# Study guide: what a small protein needs to bind a NUDIX hydrolase

The starting design is a 93-residue minibinder that meets its target mostly through four strands. The target is a NUDIX hydrolase from the DPANN group of archaea, a member of a family whose enzymes typically cleave nucleoside diphosphate compounds. Every structure and outcome here is a computer estimate, not a laboratory measurement, so whether any of these designs really binds is unknown.

Target sequence: MTDKKGVQAIVCDSQGQSFFLILRRVEEWRGWEFPKTLLKEGESEDEAVERLIKNQVGISKHSVVKKMDFTKIVKNGDDEHNFQFYFINASMNIPVRNYNADKKHDYYLWALGSDVKTKLTWEPDKEALNEAIKIIN

Starting design: MTEKQKEVVSKIEEKLKEFYPNATIYFVNFASDEDVFAVDVYFKVGNETYSLQIQVTVEDGGLTEEEAFEKIIENIDSLDLDGDKLISLKLKR

Co-folded model of the target and the binder:
Amino acid sequence: MTDKKGVQAIVCDSQGQSFFLILRRVEEWRGWEFPKTLLKEGESEDEAVERLIKNQVGISKHSVVKKMDFTKIVKNGDDEHNFQFYFINASMNIPVRNYNADKKHDYYLWALGSDVKTKLTWEPDKEALNEAIKIIN
Amino acid sequence: MTEKQKEVVSKIEEKLKEFYPNATIYFVNFASDEDVFAVDVYFKVGNETYSLQIQVTVEDGGLTEEEAFEKIIENIDSLDLDGDKLISLKLKR
């Protein structure tokens, strides 16, 4: 039994209405999710979220607002993945370059909170969104 | 929005209404850097919401908003705008 840690990022542009970045998943299952990655060996959660945003999503400017008090546990056979959620500010005026770098996602979307909730595939992700909305004024 | 931005959005809306006569655009976003220019158009058809992104990309940088808009307008008549989509147009120099 192997427990793995990961991070998942709720990336928000709140300059006006709040828009959230979601990626369209097309491998293994089809739907929408927030960007995520597993930690590399020896990597901290803070380091993994920075790597996720810069390298796997490809947003050049961001600020980490909060390491959220929310985690998601995903069971995969004998493995258990624990994802720590982060709330991140970014601007939707900066292109998202690497949304398909992992070849699992073919589209990205900045969507309003109500649209995000209806598009998100998994209930824990909707719950995480609700927690992130509480952080926004 | 600039006048040029309004022009390109108007062309996108005109084309969009060929697919969805009752579409209502409720938000537009522009994203850019030296290699990529993107227009995000958010619209409603009845109770359904949709998003459309049209990207213009270059390999050698120096992409201007004007060049990107010209490329979009040049191709607008051939675009298939049915549903949630990303459309990528490569500009070669």
């Amino acid at each position: 039994m192997t427990d793995k840690k990961g991070v998942q990022a709720i990336v928000c542009d709140s300059q006006g209405q709040s828009f959230f970045l979601i990626l369209r998943r097309v491998e293994e299952w089809r739907g929408w999710e927030f960007p995520k990655t597993l930690l590399k060996e020896g990597e901290s959660e803070d380091e993994a979220v920075e790597r996720l945003i810069k390298n796997q999503v490809g947003i050049s400017k961001h600020s980490v607002v909060k390491k959220m008090d929310f985690t998601k546990i995903v069971k995969n056979g004998d493995d258990e993945h624990n994802f720590q959620f982060y709330f991140i500010n970014a601007s939707m005026n900066i292109p998202v370059r690497n949304y398909n770098a992992d070849k699992k996602h073919d589209y990205y979307l900045w969507a309003l909170g109500s649209d995000v909730k209806t598009k998100l595939t998994w209930e824990p992700d909707k719950e995480a969104l609700n927690e992130a909305i509480k952080i926004i004024n | 929005m600039t006048e040029k931005q309004k022009e390109v959005v108007s062309k996108i809306e005109e084309k969009l209404k060929e697919f969805y006569p009752n579409a209502t655009i409720y938000f537009v976003n522009f994203a850019s850097d030296e290699d990529v220019f993107a227009v995000d158009v958010y619209f409603k058809v009845g109770n359904e919401t949709y998003s459309l992104q049209i990207q213009v990309t270059v390999e050698d940088g120096g992409l201007t908003e004007e060049e990107a808009f010209e490329k979009i307008i040049e191709n607008i008549d051939s675009l298939d705008l049915d549903g949630d989509k990303l459309i990528s147009l490569k500009l070669k120099r």

The binder's strand 1 runs along a target loop. Phe27 packs on the target's Phe19 and Met92, and Asn29 packs on Met92 and hydrogen-bonds to its backbone through its side chain. Ala31 packs on the target's Asn93, Ile94 and Pro95, while Ser32 pairs with Asn93 backbone to backbone. Asp33 and Asp35 both form salt bridges with the target's Arg97. The other strands face a target strand: Tyr42 reaches Phe19 and Trp110, Ser51 reaches Tyr107 and Leu109, Gln53 reaches Tyr108, and Leu86 packs on Tyr99 and Tyr107.

Each candidate below is built on the baseline, the best design so far, and replaces it only if it is predicted to bind better.

1. What happens when Phe27→Ile + Asn29→Lys + Val36→Thr are made on the starting design? Together they are predicted to impair binding severely, and the baseline stays. In the baseline, Phe27 packs on the target's Phe19 and Met92, Asn29 holds the backbone of Met92, and Val36 packs on Pro95. With the substitutions, the model finds no placement it can trust. A likely reason is that isoleucine lacks the aromatic ring and lysine brings a charge, though the three effects cannot be separated.

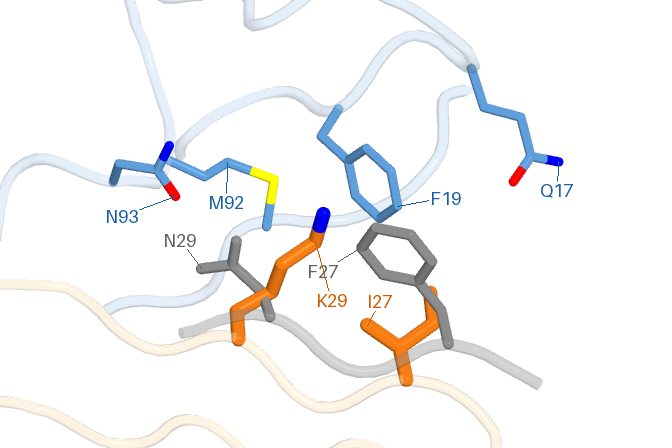
Phe27→Ile and Asn29→Lys, with the old side chains in gray, the new ones in orange and target residues including Phe19, Met92 and Asn93 in blue. These views use one predicted model apiece and draw its polar contacts as dashes; the text goes by what most predictions agree on, which may be fewer bonds.

2. How does the baseline respond to Tyr26→Leu + Asp33→Gly + Val36→Met? Binding is predicted to be strongly impaired, so nothing carries forward. Tyr26 had a hydrogen bond to the target's Asp115, Asp33 a salt bridge with Arg97 as well as packing on Pro95, and Val36 its own packing on Pro95. None of these can be counted on in the candidate, whose docking is unreliable. Glycine has no charged side chain to offer Arg97, which may be part of the trouble.

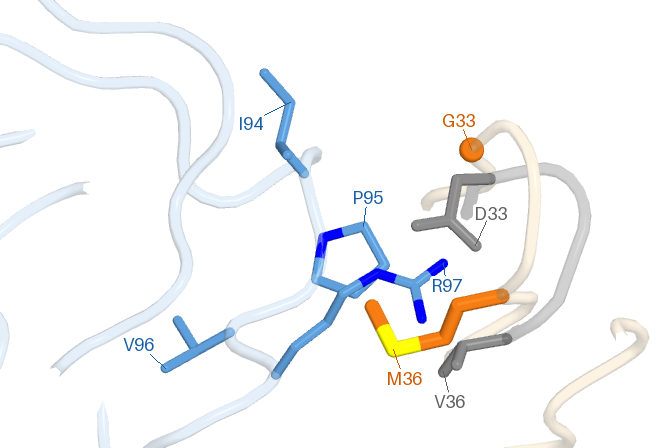
Val36→Met and Asp33→Gly, laid onto the earlier design's pose, with the target's Ile94, Pro95, Val96 and Arg97.

3. Can the acidic patch be altered by Asp33→Arg + Asp35→Glu, with Ser51→Asp added? This candidate is predicted to impair binding by a wide margin, and the baseline is unchanged. Asp33 and Asp35 both pair with the target's Arg97, while Ser51 hydrogen-bonds to Tyr107 and packs on Leu109. The new version has no dependable pose. Arginine at position 33 would put like charges near each other, a plausible cause; glutamate keeps the negative charge, so its own effect stays unclear.

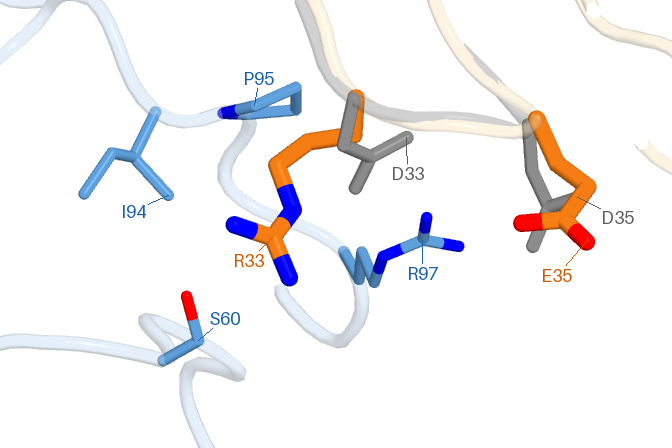
Asp33→Arg and Asp35→Glu, laid onto the earlier design's pose, with the target's Ser60, Ile94, Pro95 and Arg97.

4. What follows from Phe27→Gly + Tyr42→Thr + Asp84→Arg? A large loss: the trio is predicted to impair binding heavily, and the baseline holds. Phe27 covers the target's Phe19 and Met92. Tyr42 packs on Phe19 and Trp110, and its side chain hydrogen-bonds to the backbone of Trp110. Asp84 forms a salt bridge with Lys119. The model cannot place the candidate with confidence, perhaps because two large aromatic side chains have given way to small ones.

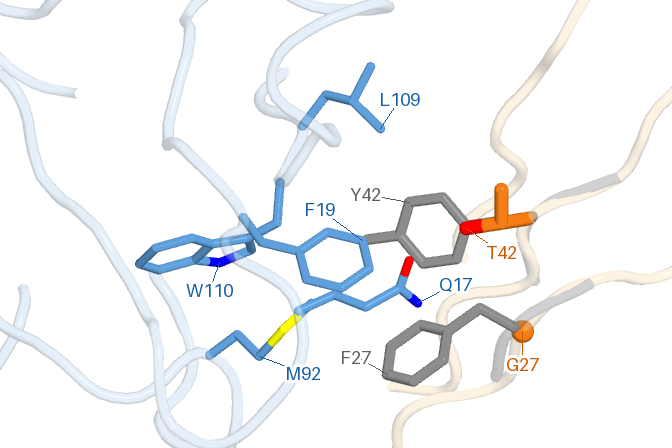
Tyr42→Thr and Phe27→Gly, laid onto the earlier design's pose, with target residues including Phe19, Met92, Leu109 and Trp110.

5. What do Phe37→Val + Leu52→Phe + Leu86→Gln do? They are predicted to improve binding, and this candidate becomes the baseline. Position 37 has no steady target contact before or after. Residue 52 goes from grazing the target's Tyr107 to a hydrogen bond with it, made by the binder's backbone rather than the new ring. Leu86 packed on Tyr99 and Tyr107; Gln86 packs on Tyr99 alone but also hydrogen-bonds to it. Some contacts disappear: Tyr42 with Phe19, Ser51 with Leu109, and Asp84 with Lys119. Glutamine's polar side chain may suit the tyrosine hydroxyl, but no single substitution can claim the gain.

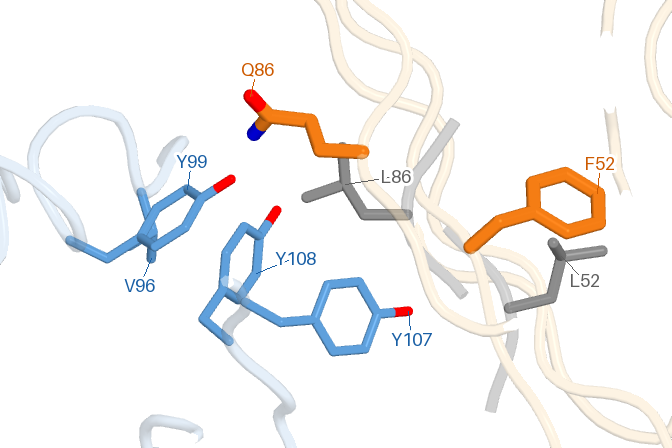
Leu86→Gln and Leu52→Phe, with the target's Val96, Tyr99, Tyr107 and Tyr108.

6. Does the new baseline change with Ser32→Ile + Lys71→Tyr + Gly83→Pro? Binding is predicted to stay about the same, so the baseline is kept. Residue 32 pairs with the target's Asn93 through backbone atoms, and Ile32 retains that pairing. Positions 71 and 83 have no steady target contact in either version. Gln86 does lose its packing on Tyr99. The near-tie is reasonable if the backbone, rather than the side chain, does the work at position 32.

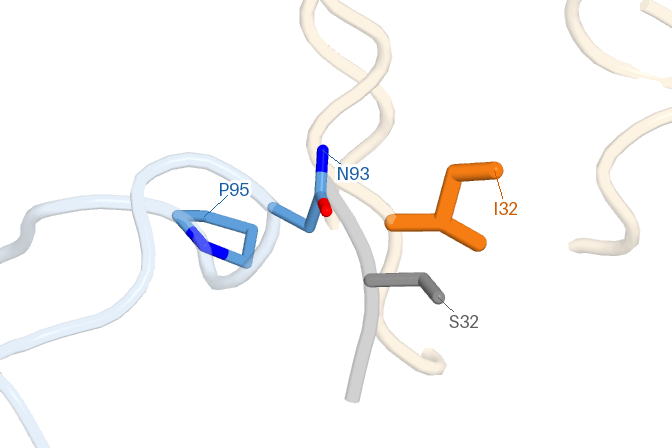
Ser32→Ile, with the target's Asn93 and Pro95.

7. What if Ser32→Ile comes instead with Ala38→Val + Phe69→Leu? Again, binding is predicted to be roughly unchanged, and the baseline remains. Ile32 keeps the backbone pairing with the target's Asn93. Val38 now grazes Pro95 and Tyr108, where Ala38 had no steady contact, and Asp33 adds packing on Arg97. Residue 69, on the binder's second helix, does not touch the target steadily either way. These small additions do not translate into a predicted gain.

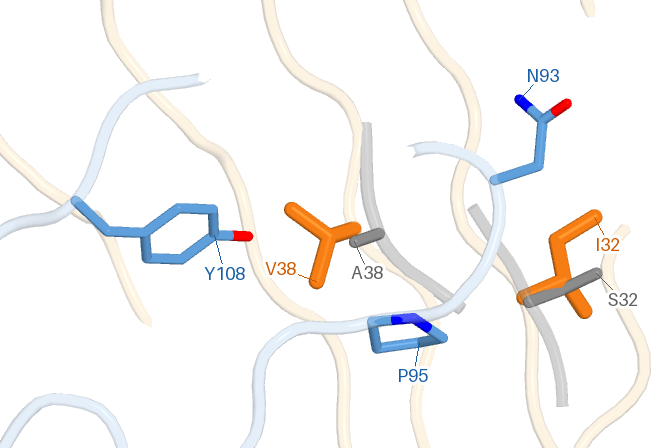
Ser32→Ile and Ala38→Val, with the target's Asn93, Pro95 and Tyr108.

8. How well are Phe30→His + Phe52→Met tolerated? Poorly: they are predicted to impair binding sharply, and neither is carried forward. In the baseline, both phenylalanines hydrogen-bond to the target through their backbones, Phe30 to Asn93 and Phe52 to Tyr107. The candidate has no reliable docked position. Since backbone bonds do not directly require a particular side chain, the contacts alone do not explain the loss; the rings may matter to the binder's own fold.

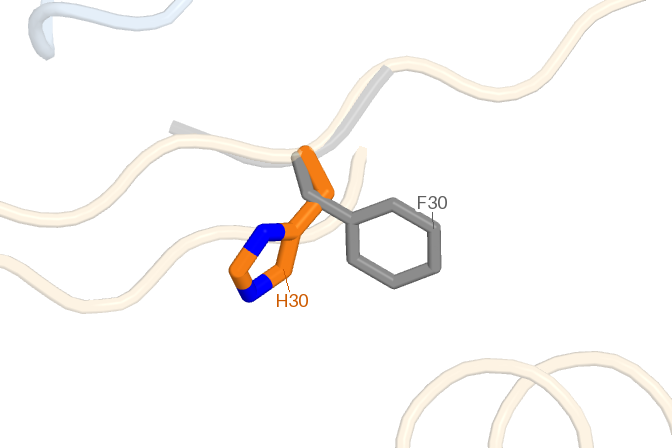
Phe30→His, laid onto the earlier design's pose, with no target residue close enough to be drawn.

9. What becomes of the baseline with Asp33→Leu + Gln53→Glu + Lys85→Arg? It is predicted to suffer a large impairment of binding, and so it is left as it was. Asp33 has its salt bridge with the target's Arg97 and packing on Pro95. Gln53 packs on Tyr107 and Tyr108 and hydrogen-bonds to Tyr107 and to the backbone of Tyr108. Lys85 only brushes Tyr107. No trustworthy pose survives. Leucine cannot supply the negative charge that Arg97 meets at position 33, which is one probable contributor.

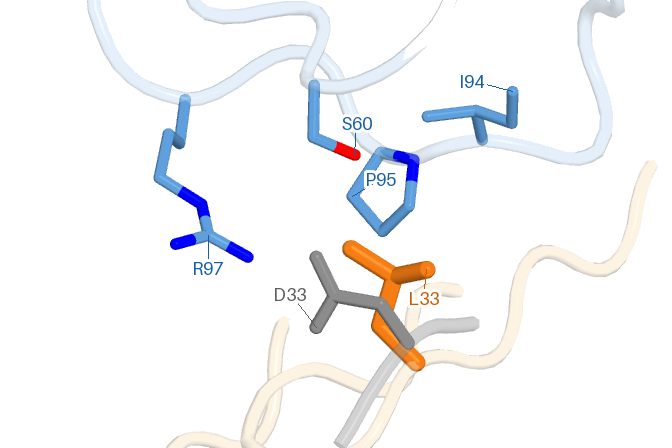
Asp33→Leu, laid onto the earlier design's pose, with the target's Ser60, Ile94, Pro95 and Arg97.

10. Would Phe30→Tyr + Ser51→Leu be a milder change? The pair is predicted to impair binding greatly, so the baseline stands. Yet this complex can still be modelled. Tyr30 keeps the backbone hydrogen bond to the target's Asn93, and Leu51 keeps the one to Tyr107. Leu51 gives up the side-chain hydrogen bond to Tyr107, as leucine is nonpolar, and packs on Leu109 instead. Lys85 gains a backbone bond to Tyr107, while Ala31 loses Ile94 and Asp84 loses its backbone bond to Arg24. These modest shifts do not account for so large a drop.

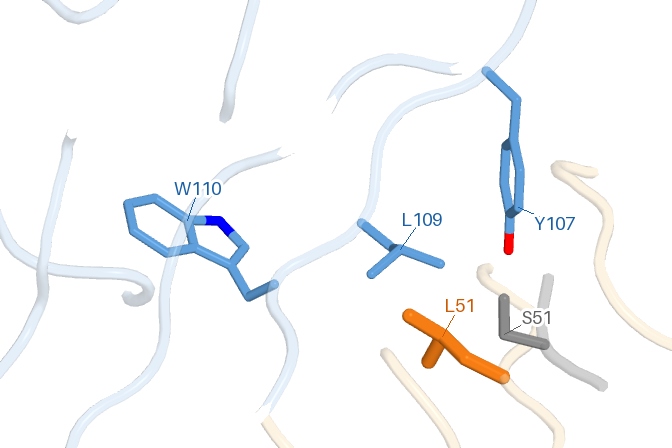
Ser51→Leu, with the target's Tyr107, Leu109 and Trp110.

11. What is the effect of Asn29→Ile + Asp35→Lys? The candidate is predicted to impair binding severely, leaving the baseline in place. Asn29 packs on the target's Met92, hydrogen-bonds to its backbone and also bonds to Asn93; Asp35 lies at the edge of Arg97. With both replaced, the docking is no longer dependable. Isoleucine's side chain cannot form hydrogen bonds, which probably hurts at position 29, although the new positive charge near Arg97 could contribute too.

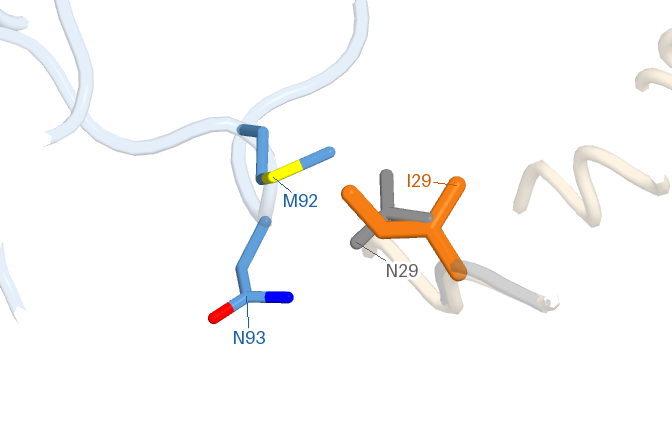
Asn29→Ile, laid onto the earlier design's pose, with the target's Met92 and Asn93.

12. Can the binder accept Ser32→Phe + Asp40→Glu + Lys85→Gly? This combination is predicted to impair binding by a large amount, and the baseline does not move. Ser32 pairs with the target's Asn93 through the backbone, Asp40 hydrogen-bonds to Tyr108, and Lys85 makes only slight contact with Tyr107. In the candidate, none of these has a settled position. Phenylalanine's bulk at position 32 is a possible cause, but the other two substitutions leave that untested.

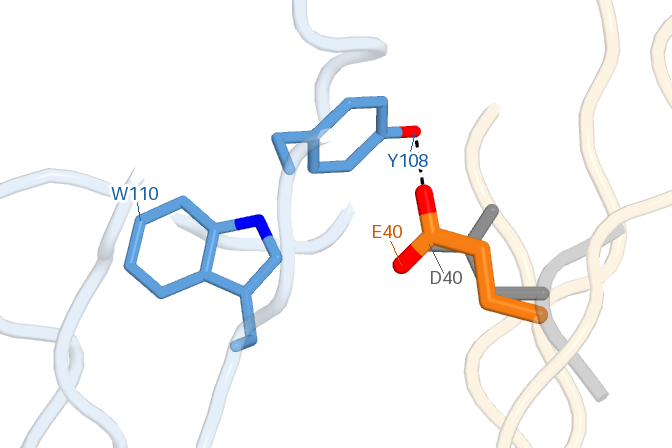
Asp40→Glu, with the target's Tyr108 and Trp110.

13. What do Ser51→Pro + Leu81→Phe + Gly83→Asp do to the contacts and to the outcome? Binding is predicted to be about level with the baseline, which therefore stays. Ser51 loses both its hydrogen bonds to the target's Tyr107, and Pro51 packs on Leu109 and Lys119. Asp83 forms a salt bridge with Lys119, a natural match of charges. Tyr42 exchanges Leu109 for Phe19, and Thr49 gains a hydrogen bond to Asp115. Against that, Asn29 and Phe30 lose their hydrogen bonds to Asn93. Position 81 stays out of steady contact. Gains and losses may roughly cancel.

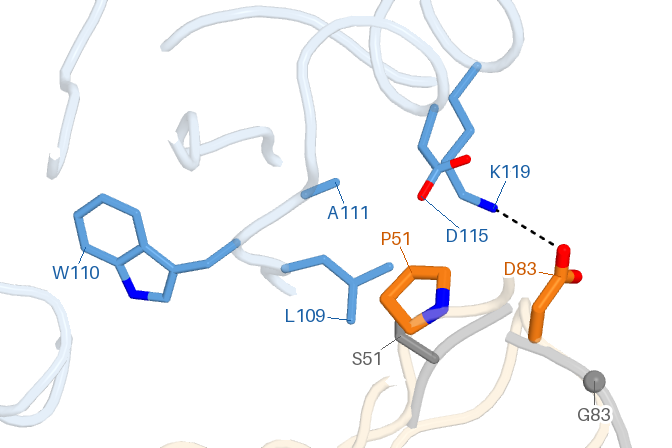
Ser51→Pro and Gly83→Asp, with the old binder laid onto the new pose and target residues including Leu109, Asp115 and Lys119.

14. How does the baseline fare with Ala38→Val + Lys44→Asp + Asp82→Glu? The set is predicted to improve binding and becomes the new baseline. Only position 38 changes its relation to the target: Val38 lightly touches Pro95 and Tyr108, where alanine made no steady contact. Positions 44 and 82 have none before or after. Valine's slightly larger nonpolar side chain may help, but so light a touch hardly explains the result, and the three effects are not separated.

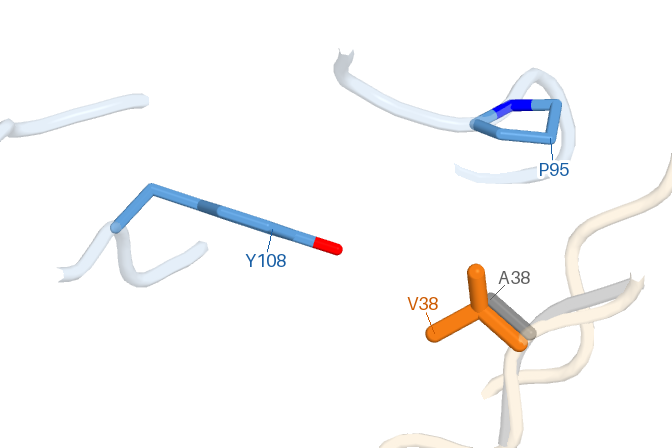
Ala38→Val, with the target's Pro95 and Tyr108.

15. Are other side chains acceptable in Phe27→Leu + Phe30→Trp + Tyr42→Lys? The trio is predicted to impair binding drastically, so the baseline is retained. Phe27 packs on the target's Phe19 and Met92, Phe30 makes its backbone bond to Asn93, and Tyr42 packs on Leu109 and Trp110 while bonding to the backbone of Trp110. The model gives no credible pose for the candidate. Losing the aromatic rings at positions 27 and 42 is a plausible reason, with the shares unknown.

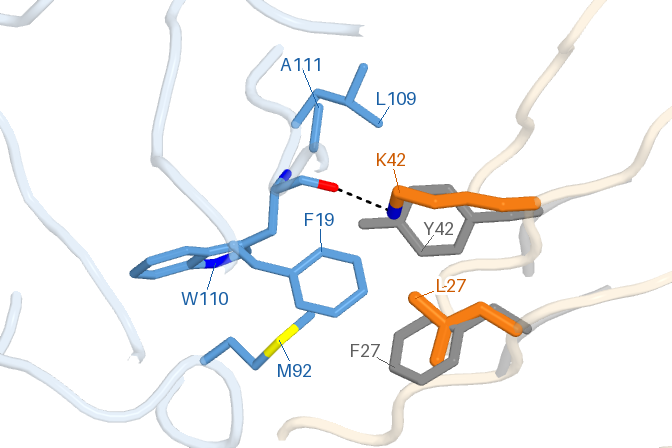
Tyr42→Lys and Phe27→Leu, with target residues including Phe19, Met92, Leu109 and Trp110.

16. On the current baseline, what do Ser32→Ile + Phe69→Leu do? They are predicted to impair binding, plainly though not drastically, and are not adopted. Ile32 still pairs with the target's Asn93 through the backbone, and position 69 remains without steady target contact. The one recorded loss is the packing of Asp84 on Tyr107. That is thin evidence for a cause, and the decline stays largely unexplained.

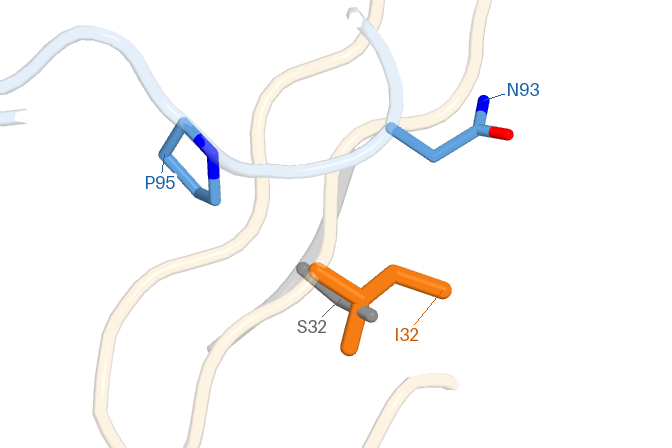
Ser32→Ile, with the target's Asn93 and Pro95.

17. What happens along strand 1 with Asn29→Ile + Ala31→Gln? Binding is predicted to be severely impaired, and the baseline persists. Asn29 holds the target's Met92 and Asn93 with packing and side-chain hydrogen bonds, while Ala31 packs on Asn93, Ile94 and Pro95. Neither arrangement can be relied on after the change. Glutamine is larger and more polar than alanine, so it may fit badly against Ile94 and Pro95, but the change at position 29 could be equally to blame.

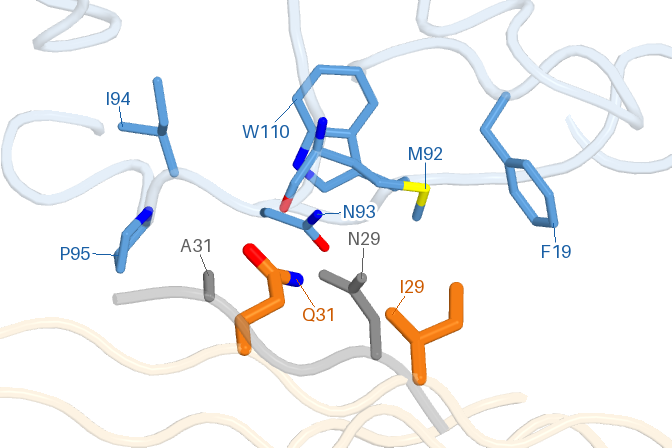
Ala31→Gln and Asn29→Ile, with target residues including Met92, Asn93, Ile94 and Pro95.

18. Does a nonpolar choice at position 31 do better in Phe30→Lys + Ala31→Ile + Lys85→Ile? This candidate too is predicted to impair binding very strongly, and the baseline is untouched. Phe30 contributes a backbone bond to the target's Asn93, Ala31 packs on Asn93, Ile94 and Pro95, and Lys85 barely meets Tyr107. The substituted version cannot be docked convincingly. Isoleucine's extra size beside that loop is one possible problem, unproven because lysine replaces a phenylalanine next door.

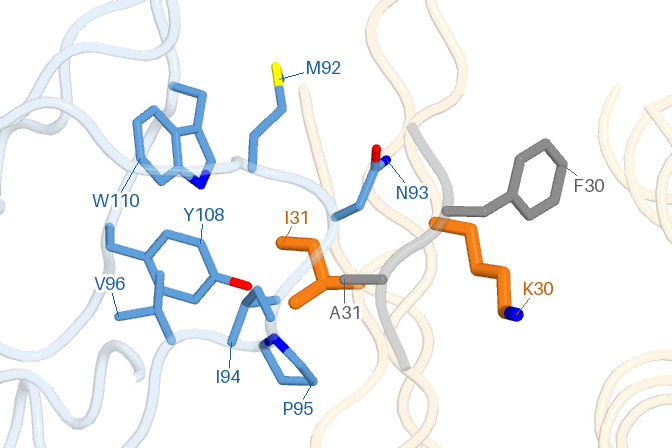
Ala31→Ile and Phe30→Lys, laid onto the earlier design's pose, with target residues including Asn93, Ile94, Pro95 and Tyr108.

19. What is the result of Ser32→Ile + Gly83→Pro on the same baseline? The pair is predicted to improve binding, and it is carried forward. Ile32 keeps the backbone pairing with the target's Asn93, and position 83 has no steady contact before or after. The only listed contact change is a loss, Tyr42's packing on Trp110. The contacts therefore do not explain the gain. Proline is more rigid than glycine, which could steady the loop, but that is only a guess.

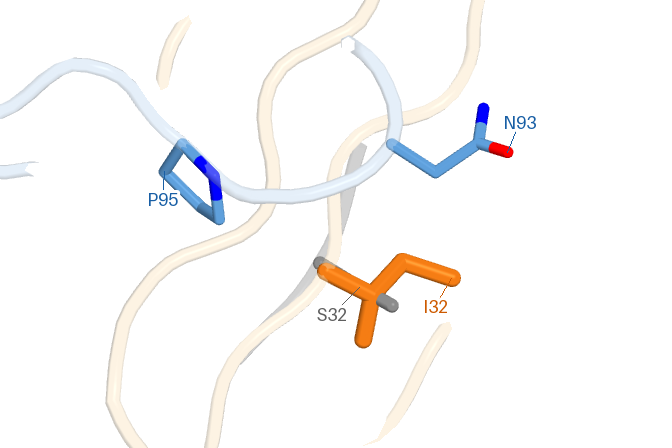
Ser32→Ile, with the target's Asn93 and Pro95.

This last candidate is the best design overall, and is predicted to bind far better than the starting design. It differs from the start by Ser32→Ile, Phe37→Val, Ala38→Val, Lys44→Asp, Leu52→Phe, Asp82→Glu, Gly83→Pro and Leu86→Gln.

Final design: MTEKQKEVVSKIEEKLKEFYPNATIYFVNFAIDEDVVVVDVYFDVGNETYSFQIQVTVEDGGLTEEEAFEKIIENIDSLDLEPDKQISLKLKR

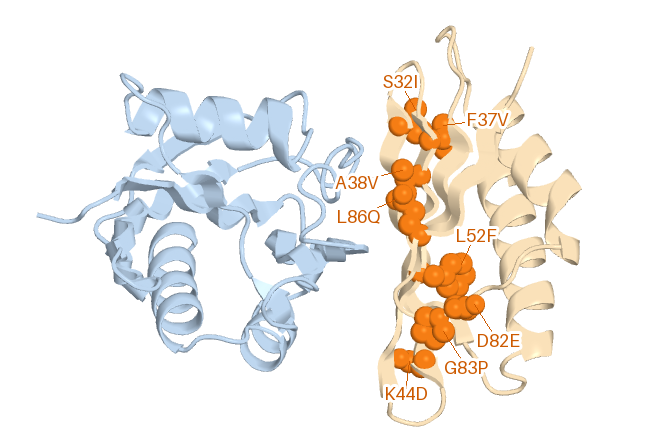
The whole final complex, with the target in pale blue, the binder in pale orange and the side chains that differ from the start shown as orange spheres.

What does this target want from a binder? The predictions favor leaving most of strand 1 alone. They favor phenylalanine at position 27, against the target's Phe19 and Met92; isoleucine, glycine and leucine all appear only in candidates that fare far worse. They favor asparagine at 29, whose side chain bonds to the backbone of Met92, and small alanine at 31, beside Ile94 and Pro95. At 33 they favor aspartate, facing Arg97: glycine, arginine and leucine all come with large losses. Aspartate at 35 supports the same salt bridge, though its replacements were never tried alone. Phenylalanine at 30 also looks worth keeping, even though its target contact runs through the backbone.

On the other strands, the predictions favor tyrosine at 42, which packs on Leu109 and bonds to the backbone of Trp110, and glutamine at 53, against Tyr107 and Tyr108. Glutamine at 86, bonded to Tyr99, belongs to a set that gains. Position 51 is less clear: aspartate and leucine accompany large losses, yet proline sits in a candidate that holds level.

Position 32 depends on its company. Isoleucine keeps the backbone pairing with Asn93, but its candidates range from worse to better. Positions away from the contacts, such as 37, 44, 82 and 83, also changed within improved sets, so the interface is not the whole story.

What the predictions advise against is removing the negative charge facing Arg97, trimming the aromatic side chains at 27 and 42, or enlarging residue 31. Because nearly every substitution came with others, these are well-supported leads rather than isolated effects.